# A helical minibinder against a Methylobacterium polyhydroxyalkanoic acid system protein

The starting design is a 69-residue minibinder that lays two helices against the target, a polyhydroxyalkanoic acid system protein from Methylobacterium.

Target sequence: MPKRLTITVPHALGAAEVRRRIDLHMDWAFRRLEAEKIRVEAEDWLGNRRAFSGSGYGQTARVAIQVADDALEVEALVPWMASLFAPVIESVGRHYVGRLLSDEAA

Starting design: SEEEKRRRLREIIEEFERALRLLRRMKENAEREMEEEEEPSEEEELYLEMTEDMISYVRRLIREVEEEL

Structure prediction before any mutation:
Amino acid sequence: MPKRLTITVPHALGAAEVRRRIDLHMDWAFRRLEAEKIRVEAEDWLGNRRAFSGSGYGQTARVAIQVADDALEVEALVPWMASLFAPVIESVGRHYVGRLLSDEAA
Amino acid sequence: SEEEKRRRLREIIEEFERALRLLRRMKENAEREMEEEEEPSEEEELYLEMTEDMISYVRRLIREVEEEL
């Protein structure tokens, strides 16, 4: 029943720099999501891959990111009801990935 | 450049405005279906709550992006 969503965003920063930015901004992002009634837990990095689980509104979603030297891949496994919001989730996600990869997030 | 930044921000706002229009339609549809029922389910109530909260959230995001212009 869960639906898989995948977003791939190119970059030229290199994997190490993107991982650094993710670590730098992770606590801020979790606080923003908690304010929206979503609690997030993160696993440790396994190479260039990191998994997260988010819960709220009676639902649980899993997100995994894969950081390559030239792209950031985001996979989300969302329950069916949350998947009805996929266009909105993708728009918001694209916005924040764009900010992560911009000079402002360095 | 500042012009590229402003163009990017305006494009983001347009995407969020489209998301708001979708969310408002989803809210209206959910409200109509729930009004036709005597006892809406817990899932329907959660769906409407999530839809309303997403509308509020996306509106706040738009304001944040507008402040950067």

Binder helix 1 runs along the target's helical surface from L84 to H95, using I12, F16, A19, L22, L23 and M26. Helix 2 gathers Y47, M50, T51 and M54 around target F85, and sets E49 and D53 against the target's loop residues K37 and Y57. The binder has a Y57 of its own, resting on target E36 and V92.

All structures here are predictions, and every verdict on binding is computed from them rather than measured. Each mutant is built on, and compared with, the best design so far, the incumbent.

## 1. E28→A/T51→I

With E28→A/T51→I, computed binding goes down sharply, and the mutant has no reliable placement. Binder E28 has no steady contact to lose, whereas T51 sits against target F85. Isoleucine may crowd that ring, but the two mutations cannot be separated.

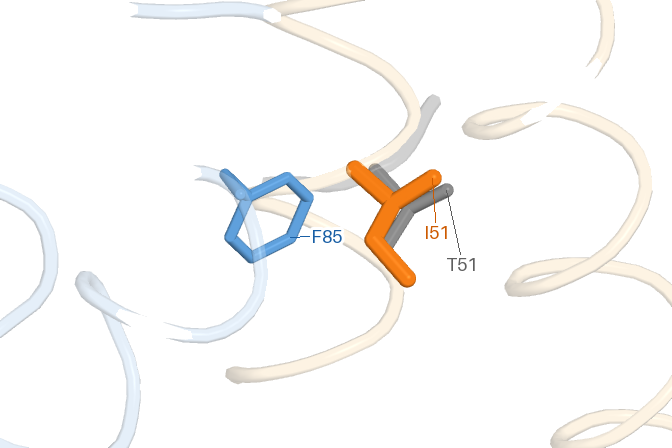
T51→I near target F85, overlaid on the earlier pose, with the old side chain gray, the new one orange and the target's residues blue. The close-ups each come from a single predicted structure, whose polar contacts are dashed; some don't hold up in repeat predictions, and the text doesn't count them.

## 2. E15→Q

E15→Q is a much poorer predicted binder. Glutamine keeps the size of this helix 1 glutamate but lacks the charge that pairs with target R94. No trustworthy pose emerges, so it is unclear whether that salt bridge accounts for the fall.

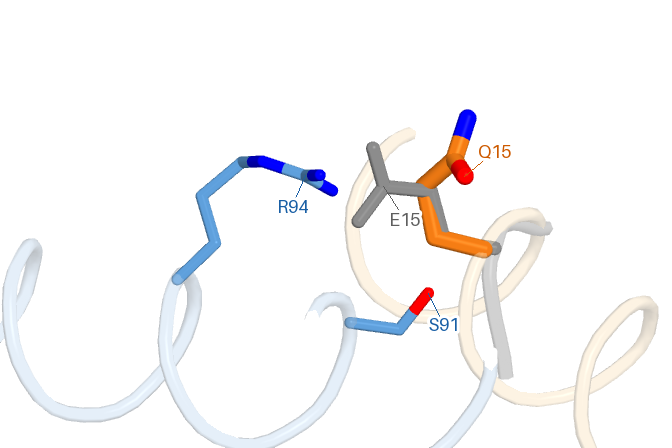
E15→Q with target S91 and R94, overlaid on the earlier pose.

## 3. K5→R/Y57→A

The calculation disfavors K5→R/Y57→A. Binder K5 pairs with target E104, while the arginine finds no steady partner. Removing the binder's Y57 ring gives up packing on target E36 and V92, and the binder settles differently, with A57 against target V88. Lost bulk may permit the shift, though either mutation could contribute.

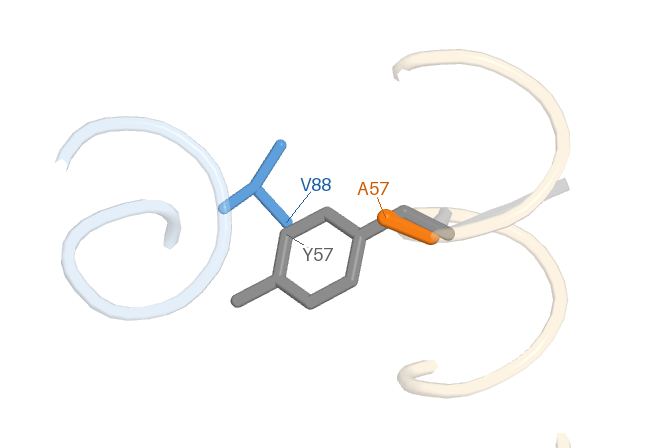
Y57→A with target V88, the old binder overlaid on the new pose.

## 4. R10→L/R59→K

R10→L/R59→K is predicted to bind better and becomes the incumbent. Neither position, one on each helix, holds a steady contact before or after. Binder E43 now touches target M81, but the contacts do not really explain the gain.

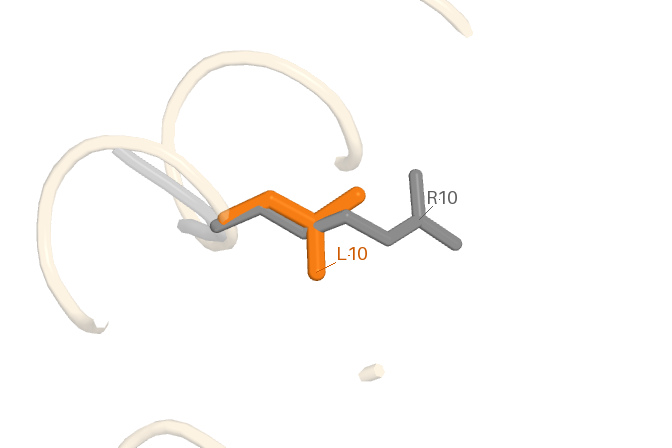
R10→L, with no target residue near enough to draw.

## 5. L22→D/L46→W/Y57→L

For L22→D/L46→W/Y57→L, computed binding drops steeply. Aspartate abandons the packing of binder L22 on target P87. The tryptophan keeps target M81 but trades target Y57 for F85, and binder L57 holds target E36 without V92. Binder Y47 and M50 also lose target M81, and A19 loses V88, suggesting a broad disturbance of hydrophobic packing.

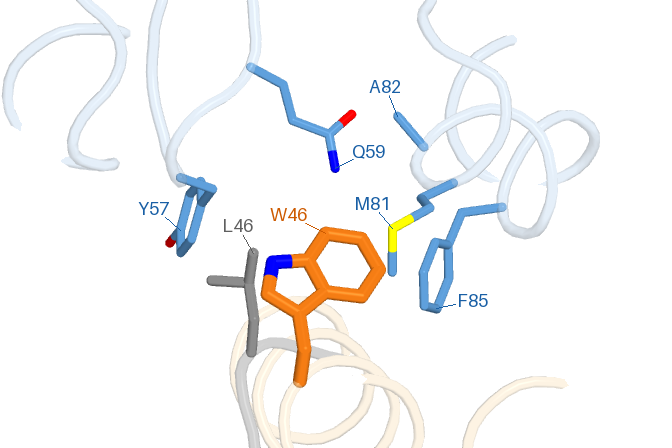
L46→W among target Y57, Q59, M81, A82 and F85.

## 6. E49→W/L61→F/E64→D

E49→W/L61→F/E64→D is strongly disfavored by the calculation and cannot be placed with confidence. All three sit on helix 2. The mutant removes the charge facing target K37, enlarges the side chain on V92 and Y96, and shortens the acid reaching R32. Their shares of the loss are unknown.

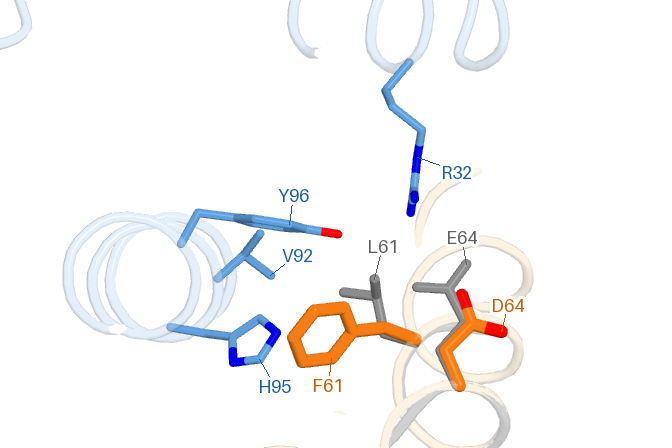
L61→F and E64→D with target R32, V92, H95 and Y96, overlaid on the earlier pose.

## 7. E49→K/E68→D

E49→K/E68→D leaves computed binding about level, so the incumbent stays. Lysine puts a like charge beside target K37, where there was a salt bridge. The shorter D68 loses both the pairing with target R99 and the unfavorable closeness to E104. Neither original bridge looks essential.

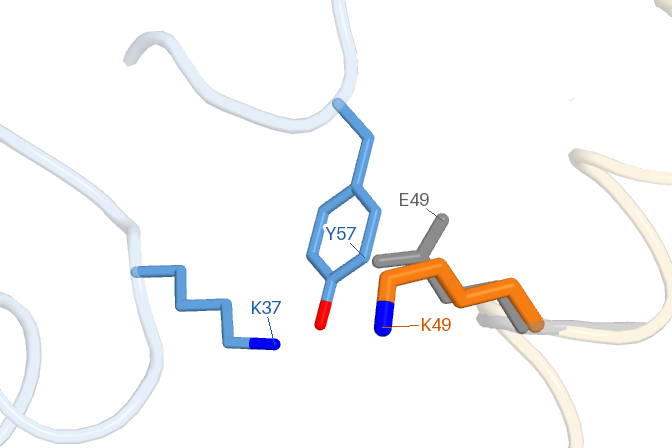
E49→K beside target K37 and Y57.

## 8. I12→Y/E15→H/L46→I

I12→Y/E15→H/L46→I is predicted to bind far worse. In the incumbent, I12 rests on target H95, E15 hydrogen-bonds to S91, and L46 lies on target Y57 and M81. Two new rings and a β-branched side chain may fit these places badly, but there is no dependable pose to check.

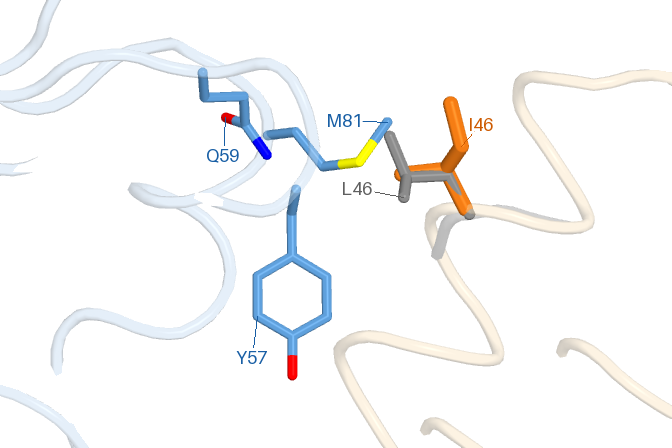
L46→I with target Y57, Q59 and M81, overlaid on the earlier pose.

## 9. A19→D

A19→D is a better predicted binder and takes over as the incumbent. The aspartate keeps alanine's contact with target V88 and adds a hydrogen bond to S91. Binder E15 leaves S91 and pairs with target R94 again, while binder Y57 gains a hydrogen bond to target Y96. A short carboxylate plausibly suits this spot because it can accept from the serine hydroxyl while adding little bulk.

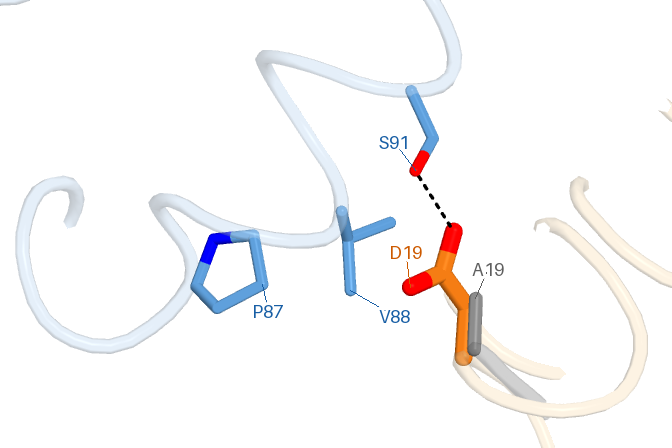
A19→D with target P87, V88 and S91.

## 10. K5→R/M26→R

The calculation sees little difference with K5→R/M26→R, and the pair is not kept. This time binder R5 preserves the salt bridge to target E104. R26 exchanges methionine's packing on target F85 for a hydrogen bond to the backbone of L84, perhaps an even trade.

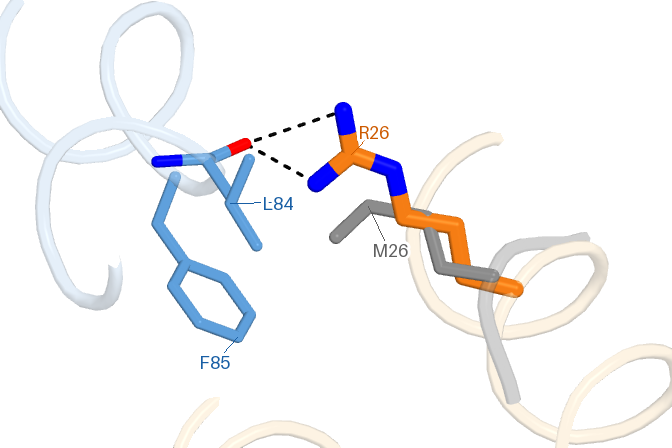
M26→R beside target L84 and F85.

## 11. L23→Y

With L23→Y, computed binding falls a long way. Tyrosine keeps the leucine's contacts with target F85 and V88 and even hydrogen-bonds to the F85 backbone, but binder M26 loses its hold on F85. The ring is probably too large here, and an extra hydrogen bond does not compensate.

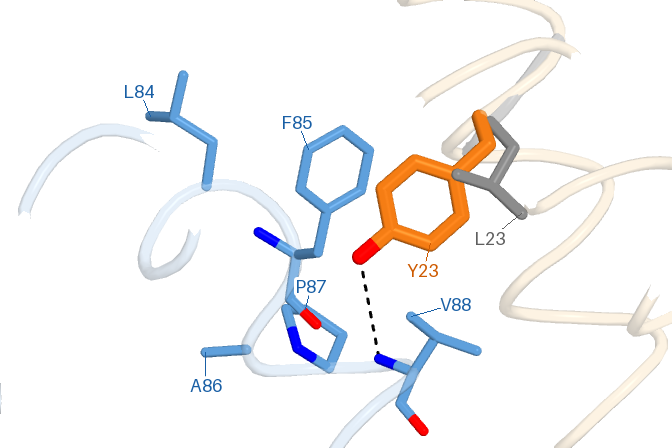
L23→Y against target L84, F85, A86, P87 and V88.

## 12. L61→F

L61→F is predicted to bind worse. The helix 2 leucine rests on target V92, whereas phenylalanine lies against H95 and Y96 instead. Aromatic neighbors apparently do not make up for the compact aliphatic fit.

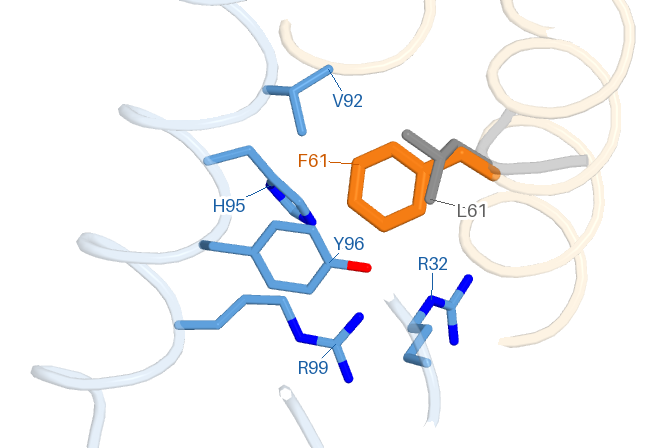
L61→F among target R32, V92, H95, Y96 and R99.

## 13. E49→G

Computed binding is essentially unchanged by E49→G, which is not carried forward. Glycine gives up both the salt bridge to target K37 and the packing on target Y57. Binder position 49 seems to contribute little, perhaps because D53 serves the same partners.

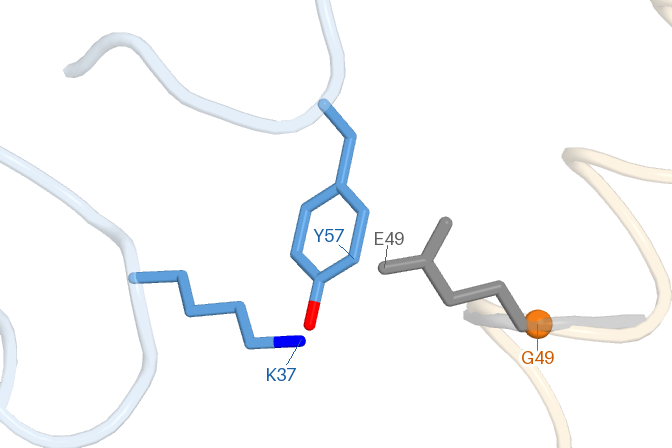
E49→G near target K37 and Y57.

## 14. E43→D/L46→T/Y57→L

E43→D/L46→T/Y57→L is favored by the calculation and becomes the incumbent. Binder D43 and T46 stay on target M81, though T46 no longer reaches target Y57. Binder L57 keeps target E36 but gives up V92 and the hydrogen bond to Y96. Meanwhile binder M50 gains target A82, and E15 regains S91.

The smaller side chains may let helix 2 seat better, but none can be credited alone. Y57→L also appears in mutant 5, so that loss may owe more to its companions.

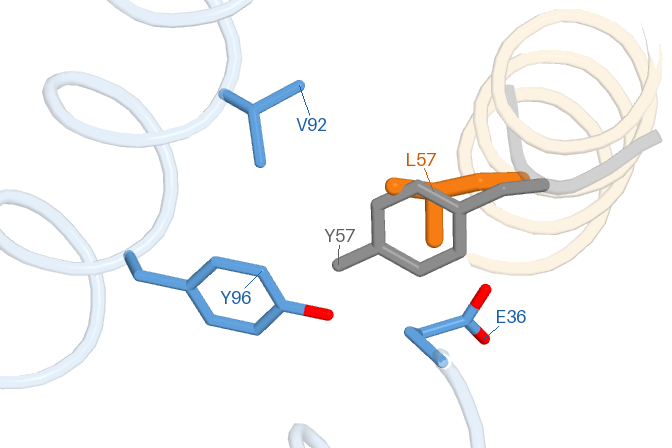
Y57→L with target E36, V92 and Y96.

## 15. D53→I

D53→I makes a far poorer predicted binder. The aspartate pairs with target K37 and hydrogen-bonds to target Y57; isoleucine can only pack against that tyrosine. Binder E49 also loses both residues, and M50 loses the tyrosine. D53 appears to anchor helix 2 to these loops through its polar contacts.

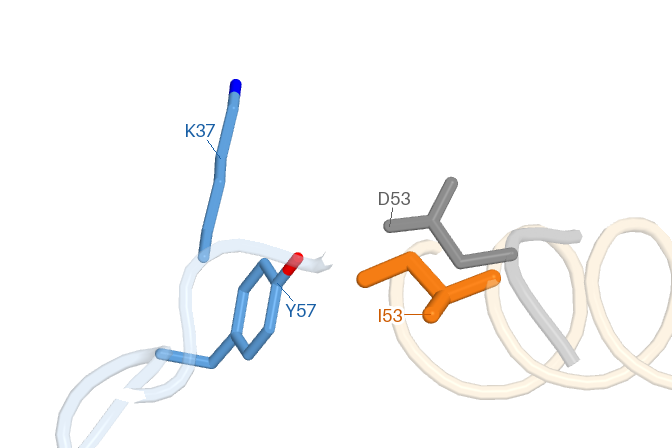
D53→I facing target K37 and Y57.

## 16. D19→I/M50→A

D19→I/M50→A is heavily disfavored by the calculation. Binder D19 loses its partners, target V88 and S91, and the isoleucine only grazes F85. Alanine keeps none of M50's contacts with target Y57, M81, A82 and F85. The binder adopts another pose, plausibly because both helices lose a foothold at once.

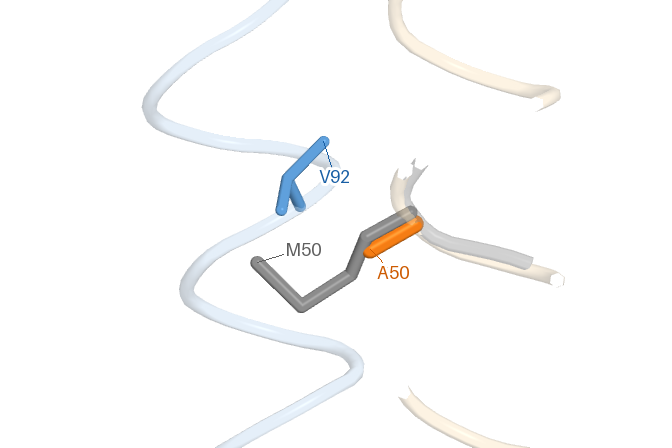
M50→A with target V92, the old binder overlaid on the new pose.

## 17. E15→K/E49→K

E15→K/E49→K is predicted to bind about as well as the incumbent, which stays. Binder K15 loses the salt bridge to target R94 but still packs on and hydrogen-bonds to S91. K49 again sits near the like charge of target K37. An acid at 15 is thus dispensable here, with D19 present, so charge alone is a doubtful explanation for mutant 2.

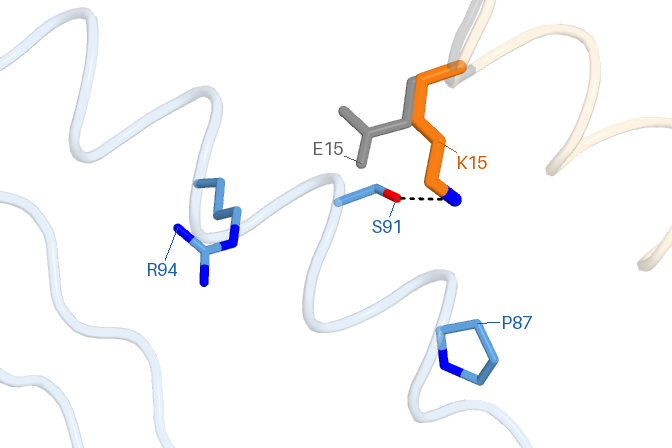
E15→K with target P87, S91 and R94.

## 18. L22→V/E68→K

L22→V/E68→K barely moves computed binding and is not adopted. The shorter valine lets go of target P87. Binder K68 pairs with target E104 and lies near R99, reversing the glutamate's attraction and repulsion, while binder E64 picks up R99. This charged edge seems able to rearrange at little cost.

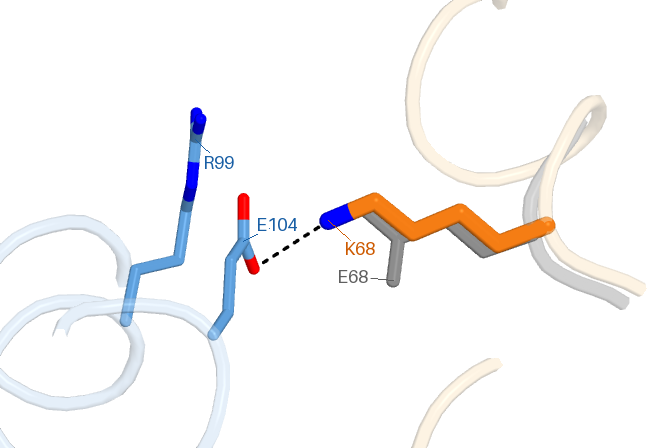
E68→K with target R99 and E104.

## What this target wants

The best design is mutant 14, carrying R10→L/A19→D/E43→D/L46→T/Y57→L/R59→K. It is a far better predicted binder than the start, with a confidently modelled interface.

Final design: SEEEKRRRLLEIIEEFERDLRLLRRMKENAEREMEEEEEPSEDEETYLEMTEDMISLVKRLIREVEEEL

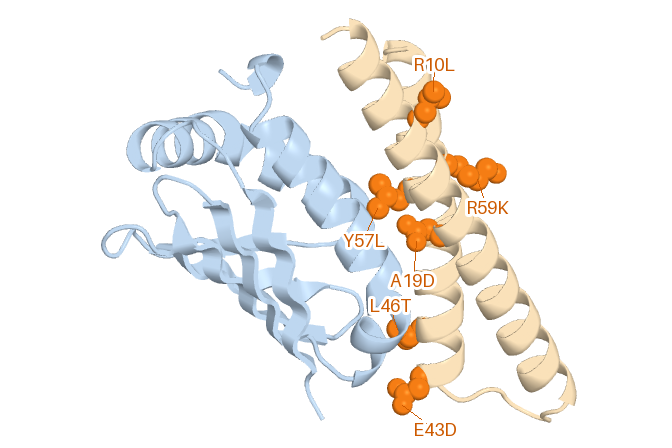
The final complex, target pale blue and binder pale orange, with side chains that differ from the start as orange spheres.

The predictions favor a close hydrophobic fit over target M81, F85, V88 and V92, supplied by binder F16, L23, Y47, M50, M54 and L61, although F16, Y47 and M54 are never varied. Leucine is preferred to an aromatic ring at both 23 and 61. The smaller D43, T46 and L57 are favored as a set.

Among polar positions, the predictions favor aspartate at binder 19, facing target S91, and at 53, facing target K37 and Y57. Charge appears flexible at binder 49 and 68. Position 15 accepts glutamate or, in the later design, lysine, both reaching target S91, while glutamine fares badly in the starting design.

The changes to avoid, by these calculations, are rings at 23 or 61, a hydrophobic replacement for D53, and giving up D19 and M50 together.